The target was signal peptidase I from Mesomycoplasma conjunctivae, possibly a single domain of it. Enzymes of this family cut signal peptides from exported proteins. The site lay across several strands and their adjoining loops, and the binder was an antibody Fv, with heavy chain (HC) and light chain (LC) each numbered sequentially. Every structure and binding outcome here came from prediction, and none was measured.

Target sequence: MSPTLQDKQILLAQKNIGNIKRNDIVIFDFNNQVFIKRVVALPRDLVQIDAEGKIFINNLFFKQSNNSFFFNSSWVIPDKSFFALGDNLDQSLDSRQLGTFLLKTIRLKIER

Starting design: VH: QVQLVQSGAEVKKPGSSVKVSCKASGYTKNTNSVHWVRQAPGQGLEWMGWIMQVNGRTQYNEKFKGRVTITADKSTSTAYMELSSLRSEDTAVYYCARFELGHEYWGQGTTVTVSS VL: DIQMTQSPSSLSASVGDRVTITCKASQNIGYALAWYQQKPGKAPKSLISSASYRLSGVPSRFSGSGSGTDFTLTISSLQPEDFATYFCQQNEDEPFTFGQGTKVEIK

Backbone model:
Amino acid sequence: MSPTLQDKQILLAQKNIGNIKRNDIVIFDFNNQVFIKRVVALPRDLVQIDAEGKIFINNLFFKQSNNSFFFNSSWVIPDKSFFALGDNLDQSLDSRQLGTFLLKTIRLKIER
Amino acid sequence: QVQLVQSGAEVKKPGSSVKVSCKASGYTKNTNSVHWVRQAPGQGLEWMGWIMQVNGRTQYNEKFKGRVTITADKSTSTAYMELSSLRSEDTAVYYCARFELGHEYWGQGTTVTVSS
Amino acid sequence: DIQMTQSPSSLSASVGDRVTITCKASQNIGYALAWYQQKPGKAPKSLISSASYRLSGVPSRFSGSGSGTDFTLTISSLQPEDFATYFCQQNEDEPFTFGQGTKVEIK
Repeated sequence: MSPTLQDKQILLAQKNIGNIKRNDIVIFDFNNQVFIKRVVALPRDLVQIDAEGKIFINNLFFKQSNNSFFFNSSWVIPDKSFFALGDNLDQSLDSRQLGTFLLKTIRLKIER
Repeated sequence: QVQLVQSGAEVKKPGSSVKVSCKASGYTKNTNSVHWVRQAPGQGLEWMGWIMQVNGRTQYNEKFKGRVTITADKSTSTAYMELSSLRSEDTAVYYCARFELGHEYWGQGTTVTVSS
Repeated sequence: DIQMTQSPSSLSASVGDRVTITCKASQNIGYALAWYQQKPGKAPKSLISSASYRLSGVPSRFSGSGSGTDFTLTISSLQPEDFATYFCQQNEDEPFTFGQGTKVEIK
């Protein structure tokens, strides 16, 4: 791990805790583990997975999922929370299984 | 099938307001969203704002500086866009678009003419 | 606001030609890009969502590609019914801005 990258990530997290946007990649804590996932939805957003595994964020198509376990699922994101997905949907443990995460648990935001 | 029918053409004076309606016929769900988009004569498309039906959340294009208000009436399956303090540059065709689980429905457009 | 720049602003092509329209975003929008077709006097019609997902009922000659800031709509074999203006739109962050449009004329 590069020291320069780690220092930059810490500075961004300090500046951006109140400025998390959809599609940011964040590093956060859950159940004493560190997760790196993409924020796909924020408070009051709607996430849906249809009968064919298509994922919609606020009714706009986002990505196709092949994991039928989550077909026909829907979430409205509560306050102070976010919904996150791994970029490889078929190999990711994320909000589809774990539910929403708390915004206060975000350590860092990775610049795109 | 869902059909979106918008209110008829309007001619307005500068400084007044217009309220365009967009009624969905057929079955609709409360998880849809409605966007409003306008197009001035000979110009491109301009996003005005949207409403998400499940919780009434709205977002507006700041270009309009609070002149636009988007609402929805679930009991009549009708969305509304109101634009106040009209100017001649607000002359355009106004479209509603409903998004619902991979389906996208557009109204026929409503011409609003603001004559000085 | 995220600015979307399309090119070219217009083009003329013959039936059967391969047509390519580009769209550039002023910042990284990931895959959050849609393509629309609009014929004169009609509402826009969505063709492509999420950069490359072709919507149901859209002919297979339409394809989208790209990510980040650079996106392309391709019509592999232009048909007479493809005479229209094409718009890209980003949906990464509000306001969901459109490109200026590309008018495609059939020779």

At the outset, HC CDR-H2 lay against target R44, D45, L46 and N58, while CDR-H1 hydrogen-bonded to target N59 and CDR-H3 packed against target F56 and L60. The LC met target F61 and F62 through CDR-L2, and target R22, N23 and R112 through CDR-L3. Each candidate was built from the parent, the best design up to that point, and compared with it.

## Candidate 1: HC 100

With E to D at HC position 100, the candidate performed worse than the parent in prediction. E100, in CDR-H3, had no consistent target contact, yet shortening it left the complex without a reliable pose. The contacts did not explain this, and E100 stayed.

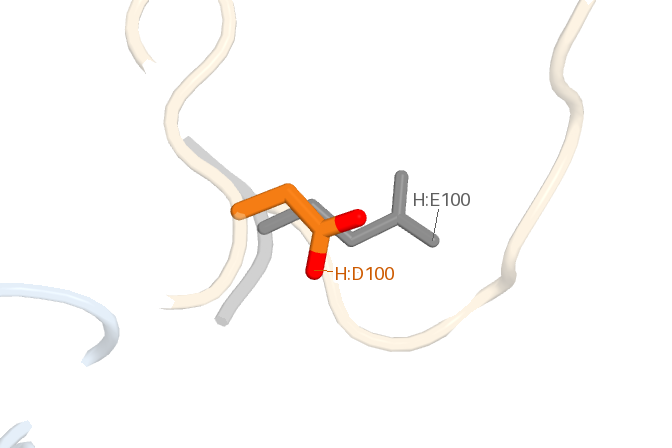
E to D at HC position 100, with the old side chain gray and the new one orange; target residues, blue in these close-ups, are too distant to appear. Dashes in these pictures mark polar contacts in a single prediction; the text follows the consensus of the predictions, so the two can differ.

## Candidate 2: HC 29

Predicted affinity was maintained after K to S at HC position 29. Neither residue engaged the target steadily from this CDR-H1 position, which probably explained why the loss of length and charge mattered little. The parent was kept.

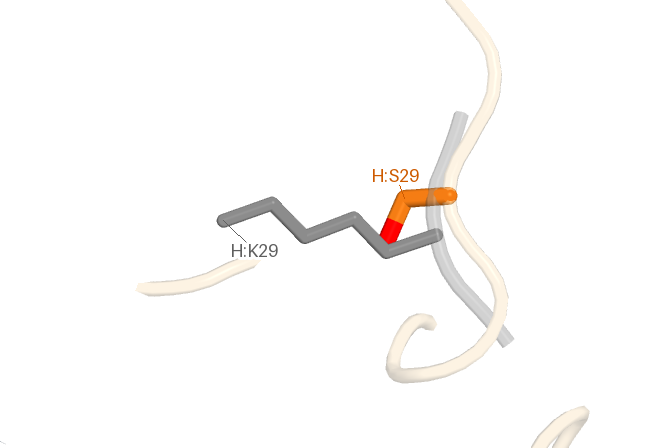
K to S at HC position 29, with no target residue near enough to draw.

## Candidate 3: LC 30

Swapping G to Y at LC position 30 strengthened predicted binding. The CDR-L1 glycine had only grazed target R112, whereas tyrosine packed against target N23. The ring presumably covered surface that glycine could not reach, enough to outweigh the loss of salt bridges from LC E92 to target R112 and LC E94 to target R22. This became the parent.

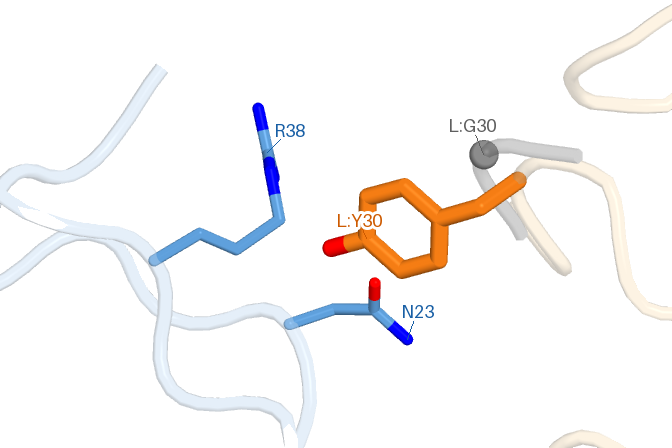
G to Y at LC position 30, beside target N23 and R38.

## Candidate 4: HC 99

The binder with F to Y at HC position 99 was a far weaker predicted hit than the parent. F99 had packed against target L60 from CDR-H3, and tyrosine gave no dependable pose. The added hydroxyl may have found too little room at the tip of the ring. The swap was dropped.

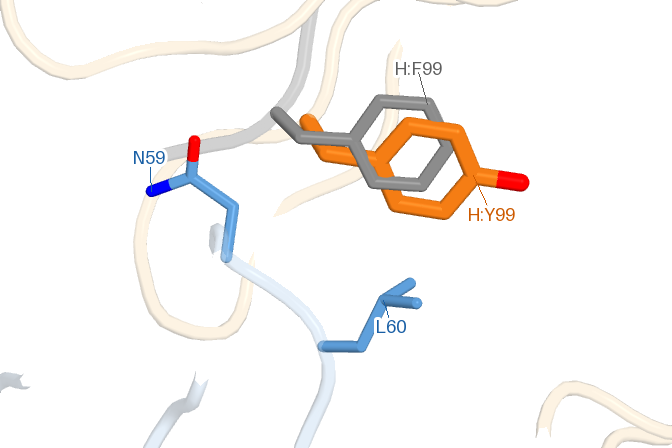
F to Y at HC position 99, beside target N59 and L60.

## Candidate 5: LC 53

The candidate with Y to S at LC position 53 was expected to bind about as well as the parent. The CDR-L2 tyrosine had rested on target K54 and F61, and serine kept only the F61 contact. LC Y30 meanwhile gained packing against target R112, possibly offsetting the loss. Y53 was retained.

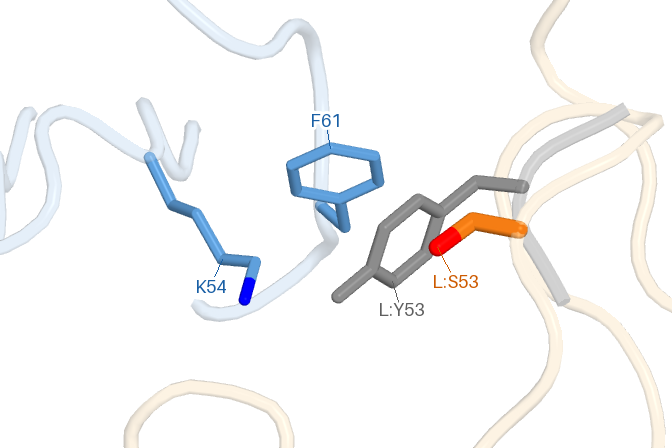
Y to S at LC position 53, beside target K54 and F61.

## Candidate 6: LC 30

Y to K at LC position 30 performed far worse than the parent in prediction. The ring against target N23 was gone, and no convincing pose remained. With target R38 and R112 nearby, a flexible, positive side chain probably met repulsion as well as losing the flat packing surface. The swap was discarded.

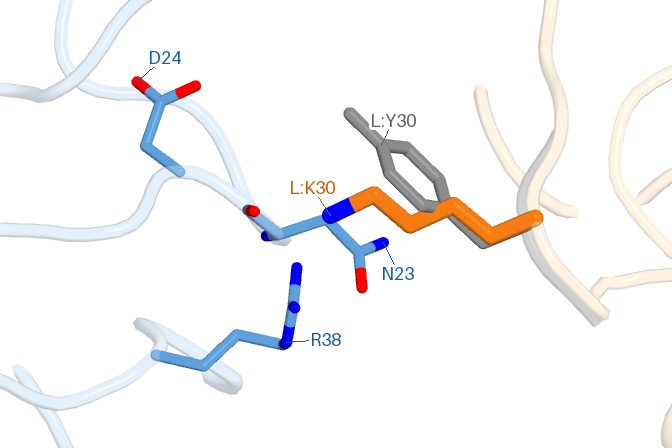
Y to K at LC position 30, overlaid on the parent's pose near target N23, D24 and R38.

## Candidate 7: LC 53

Predicted affinity fell sharply after Y to M at LC position 53. Methionine yielded no trustworthy pose where tyrosine had packed against target K54 and F61. Since serine had been tolerated, loss of the ring could not alone account for this, and the cause remained unclear. The parent stood.

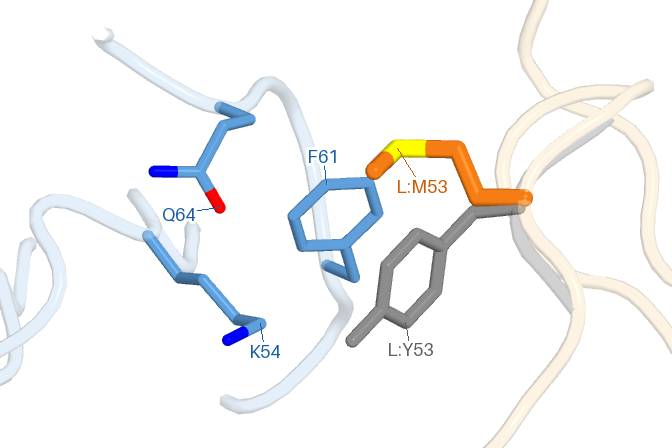
Y to M at LC position 53, overlaid on the parent's pose near target K54, F61 and Q64.

## Candidate 8: HC 55 and 57

Together, N to D at HC position 55 and R to N at HC position 57 greatly weakened predicted binding. N55 had hydrogen-bonded to the backbone of target R44, while R57 packed against R44 and formed a salt bridge with target D45. The candidate had no reliable pose. Aspartate lacks asparagine's amide donor, and the pair made CDR-H2 more negative near target D45, so either swap could have contributed. Neither was kept.

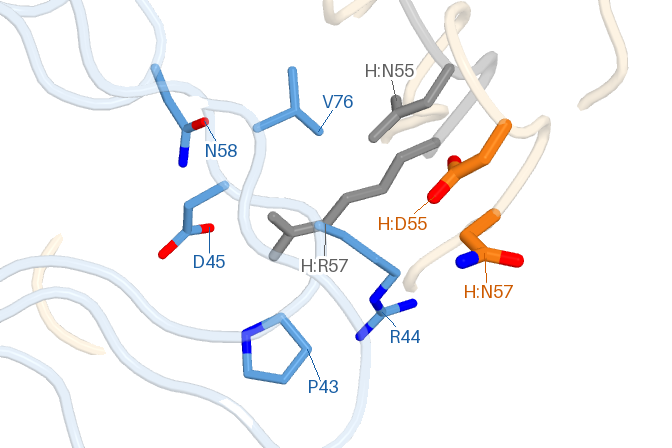
N to D at HC position 55 and R to N at HC position 57, near target P43, R44, D45, N58 and V76.

## Candidate 9: LC 92

E to Y at LC position 92 gave a weaker predicted hit than the parent. In CDR-L3, E92 had made a backbone hydrogen bond with target R22 and a hydrogen bond to target N23. Tyrosine instead packed against N23 and made a backbone hydrogen bond with it. LC Y30 shifted from target N23 to R38, and LC E94 regained its salt bridge with target R22. The rings may have competed for N23, and a basic patch also lost a nearby acid. E92 stayed.

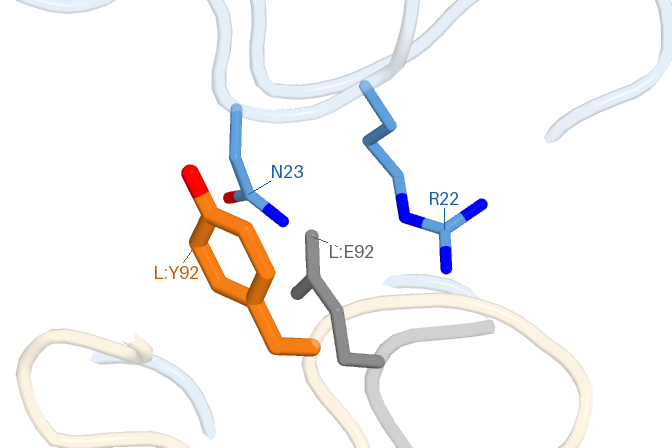
E to Y at LC position 92, beside target R22 and N23.

## Candidate 10: HC 33

With S to D at HC position 33, the candidate was expected to bind far less tightly than the parent. The CDR-H1 serine had sat against target N59, hydrogen-bonding through both side chain and backbone. Aspartate produced no credible pose, probably because this close polar fit could not take a larger, charged group. The swap was rejected.

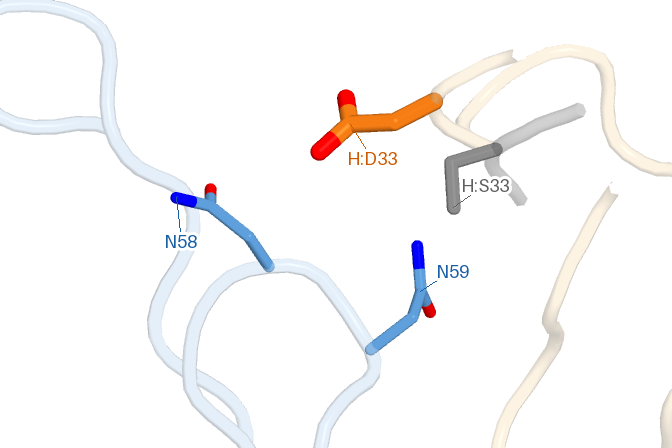
S to D at HC position 33, beside target N58 and N59.

## Candidate 11: HC 55

N to S at HC position 55 performed far worse than the parent in prediction. Asparagine had hydrogen-bonded to the backbone of target R44, and serine left the pose unresolved. Serine can donate a hydrogen bond but was probably too short to make this one. The result suggested that the amide mattered even with HC R57 intact, and N55 was retained.

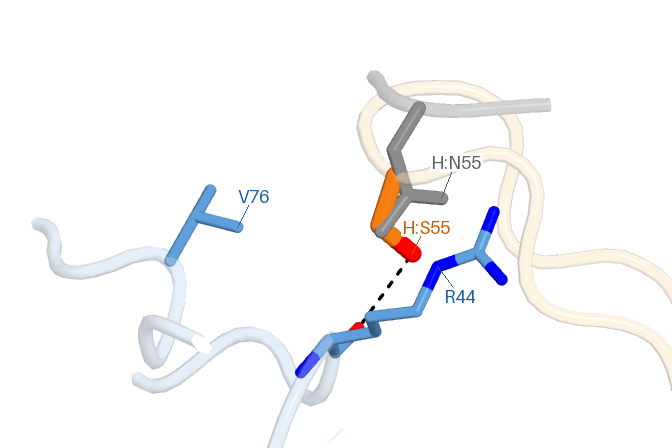
N to S at HC position 55, beside target R44 and V76.

## Candidate 12: LC 50

Predicted affinity dropped steeply after S to D at LC position 50. This CDR-L2 serine had packed against target F61 and hydrogen-bonded to the backbone of target F62. No dependable pose emerged with aspartate, which likely lost a hydroxyl donor and forced a charge against an aromatic surface. S50 stayed.

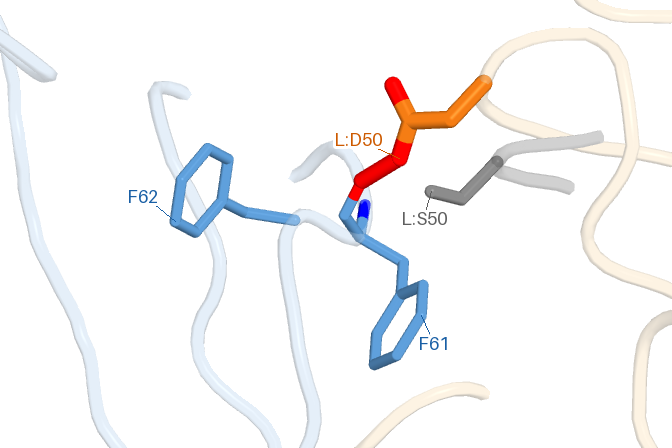
S to D at LC position 50, beside target F61 and F62.

## Candidate 13: LC 30 and 92

Combining Y to F at LC position 30 with E to D at LC position 92 strengthened predicted binding. F30 extended its packing from target N23 to R38 and F62. D92 kept the hydrogen bond to target N23 and traded the backbone bond with target R22 for a salt bridge with target R112.

Elsewhere, LC N28 gained a backbone hydrogen bond with target R112, and LC D93 and E94 formed salt bridges with target K21 and R22, respectively. The acidic loop seemed better matched to this basic patch, though neither swap could be credited alone. Both passed into the new parent.

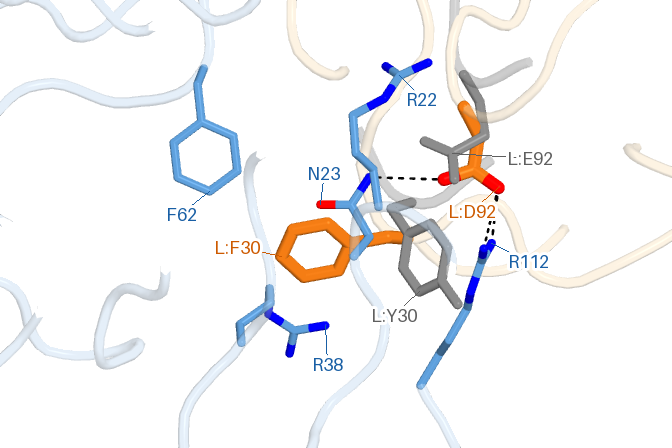
Y to F at LC position 30 and E to D at LC position 92, near target R22, N23, R38, F62 and R112.

## Candidate 14: LC 30

F to W at LC position 30 gave a predicted hit comparable to the parent. Tryptophan packed against target N23, R38 and F62, just as phenylalanine had. The site apparently had room for the larger ring but offered nothing more for it, so F30 was kept.

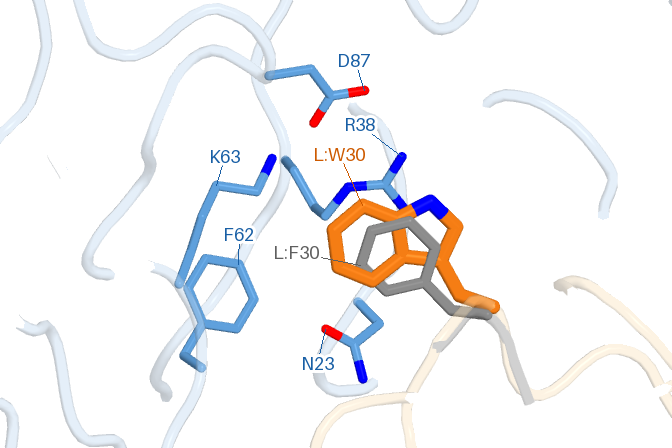
F to W at LC position 30, near target N23, R38, F62, K63 and D87.

## Candidate 15: HC 99

The candidate with F to Q at HC position 99 was expected to bind more tightly than the parent. Glutamine gave up the packing against target L60 and only brushed target N58, N59 and L60. However, HC L101 and G102 gained backbone hydrogen bonds with target N59, and HC T31 packed against target L46.

Lost were the backbone bonds from HC S33 to target N59 and LC N28 to target R112, along with LC F30's packing against target R38. A slimmer, flexible residue may have let CDR-H3 settle onto N59, which would also fit the poor result with bulkier tyrosine. This became the parent.

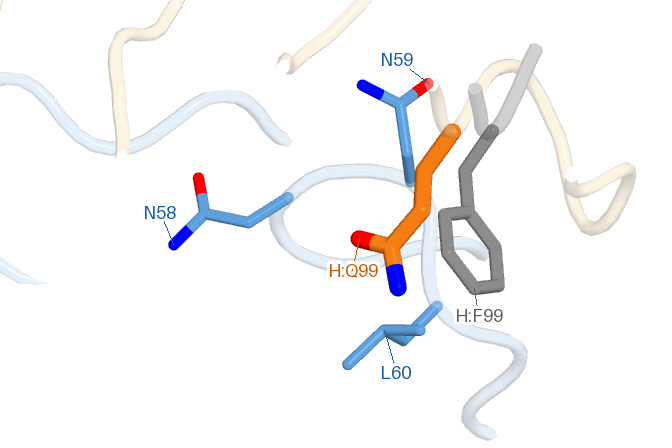
F to Q at HC position 99, beside target N58, N59 and L60.

## Candidate 16: HC 56

G to N at HC position 56 performed on par with the parent in prediction. Both residues made only glancing contact with target R44 from CDR-H2, so the added amide apparently found no useful partner. G56 stayed.

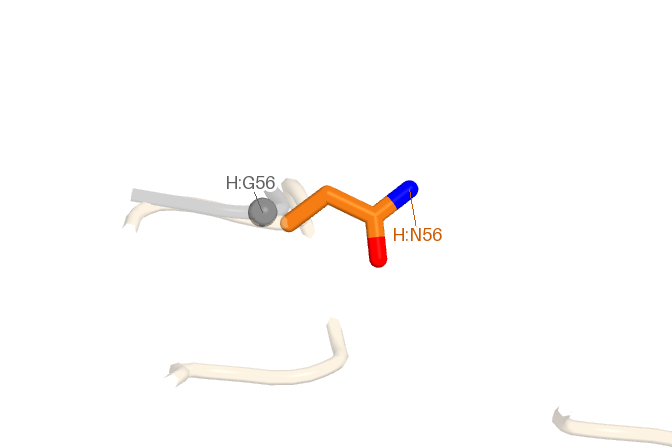
G to N at HC position 56, with no target residue near enough to draw.

## The resulting design

Candidate 15 was the best overall, carrying F to Q at HC position 99, G to F at LC position 30 and E to D at LC position 92. It was predicted to bind far better than the starting design, with a confidently modelled interface.

Final design: VH: QVQLVQSGAEVKKPGSSVKVSCKASGYTKNTNSVHWVRQAPGQGLEWMGWIMQVNGRTQYNEKFKGRVTITADKSTSTAYMELSSLRSEDTAVYYCARQELGHEYWGQGTTVTVSS VL: DIQMTQSPSSLSASVGDRVTITCKASQNIFYALAWYQQKPGKAPKSLISSASYRLSGVPSRFSGSGSGTDFTLTISSLQPEDFATYFCQQNDDEPFTFGQGTKVEIK

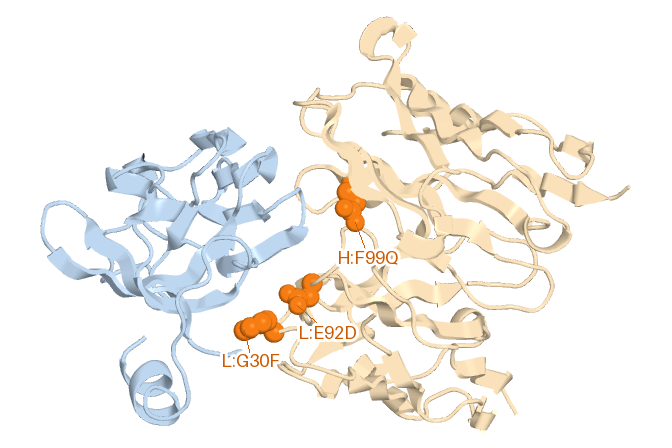
The whole final complex, with the target pale blue, the binder pale orange and side chains that differ from the start as orange spheres.

## What the target wanted

On the HC, the predictions favored close hydrogen bonding around target N59: backbone bonds from T31, L101 and G102, a small serine at position 33, and glutamine over an aromatic at 99. They favored an amide at HC 55 for the target R44 backbone. Beside it, HC R57 paired with target D45, though it was never varied alone. HC W50, M52, V54 and L101, all untested, supplied packing against target N58, L46, V76 and F56.

On the LC, the predictions favored an aromatic at position 30 against target N23, a small hydroxyl at 50 by target F61 and F62, and acids in CDR-L3, where D92 and D93 paired with target R112 and K21.

They disfavored aspartate at the closely fitted serines HC 33 and LC 50, serine at HC 55, tyrosine at HC 99 or LC 92, and lysine at LC 30. Methionine at LC 53 and aspartate at HC 100 also fared poorly without clear cause, while the swaps tried at HC 29 and 56 made little predicted difference.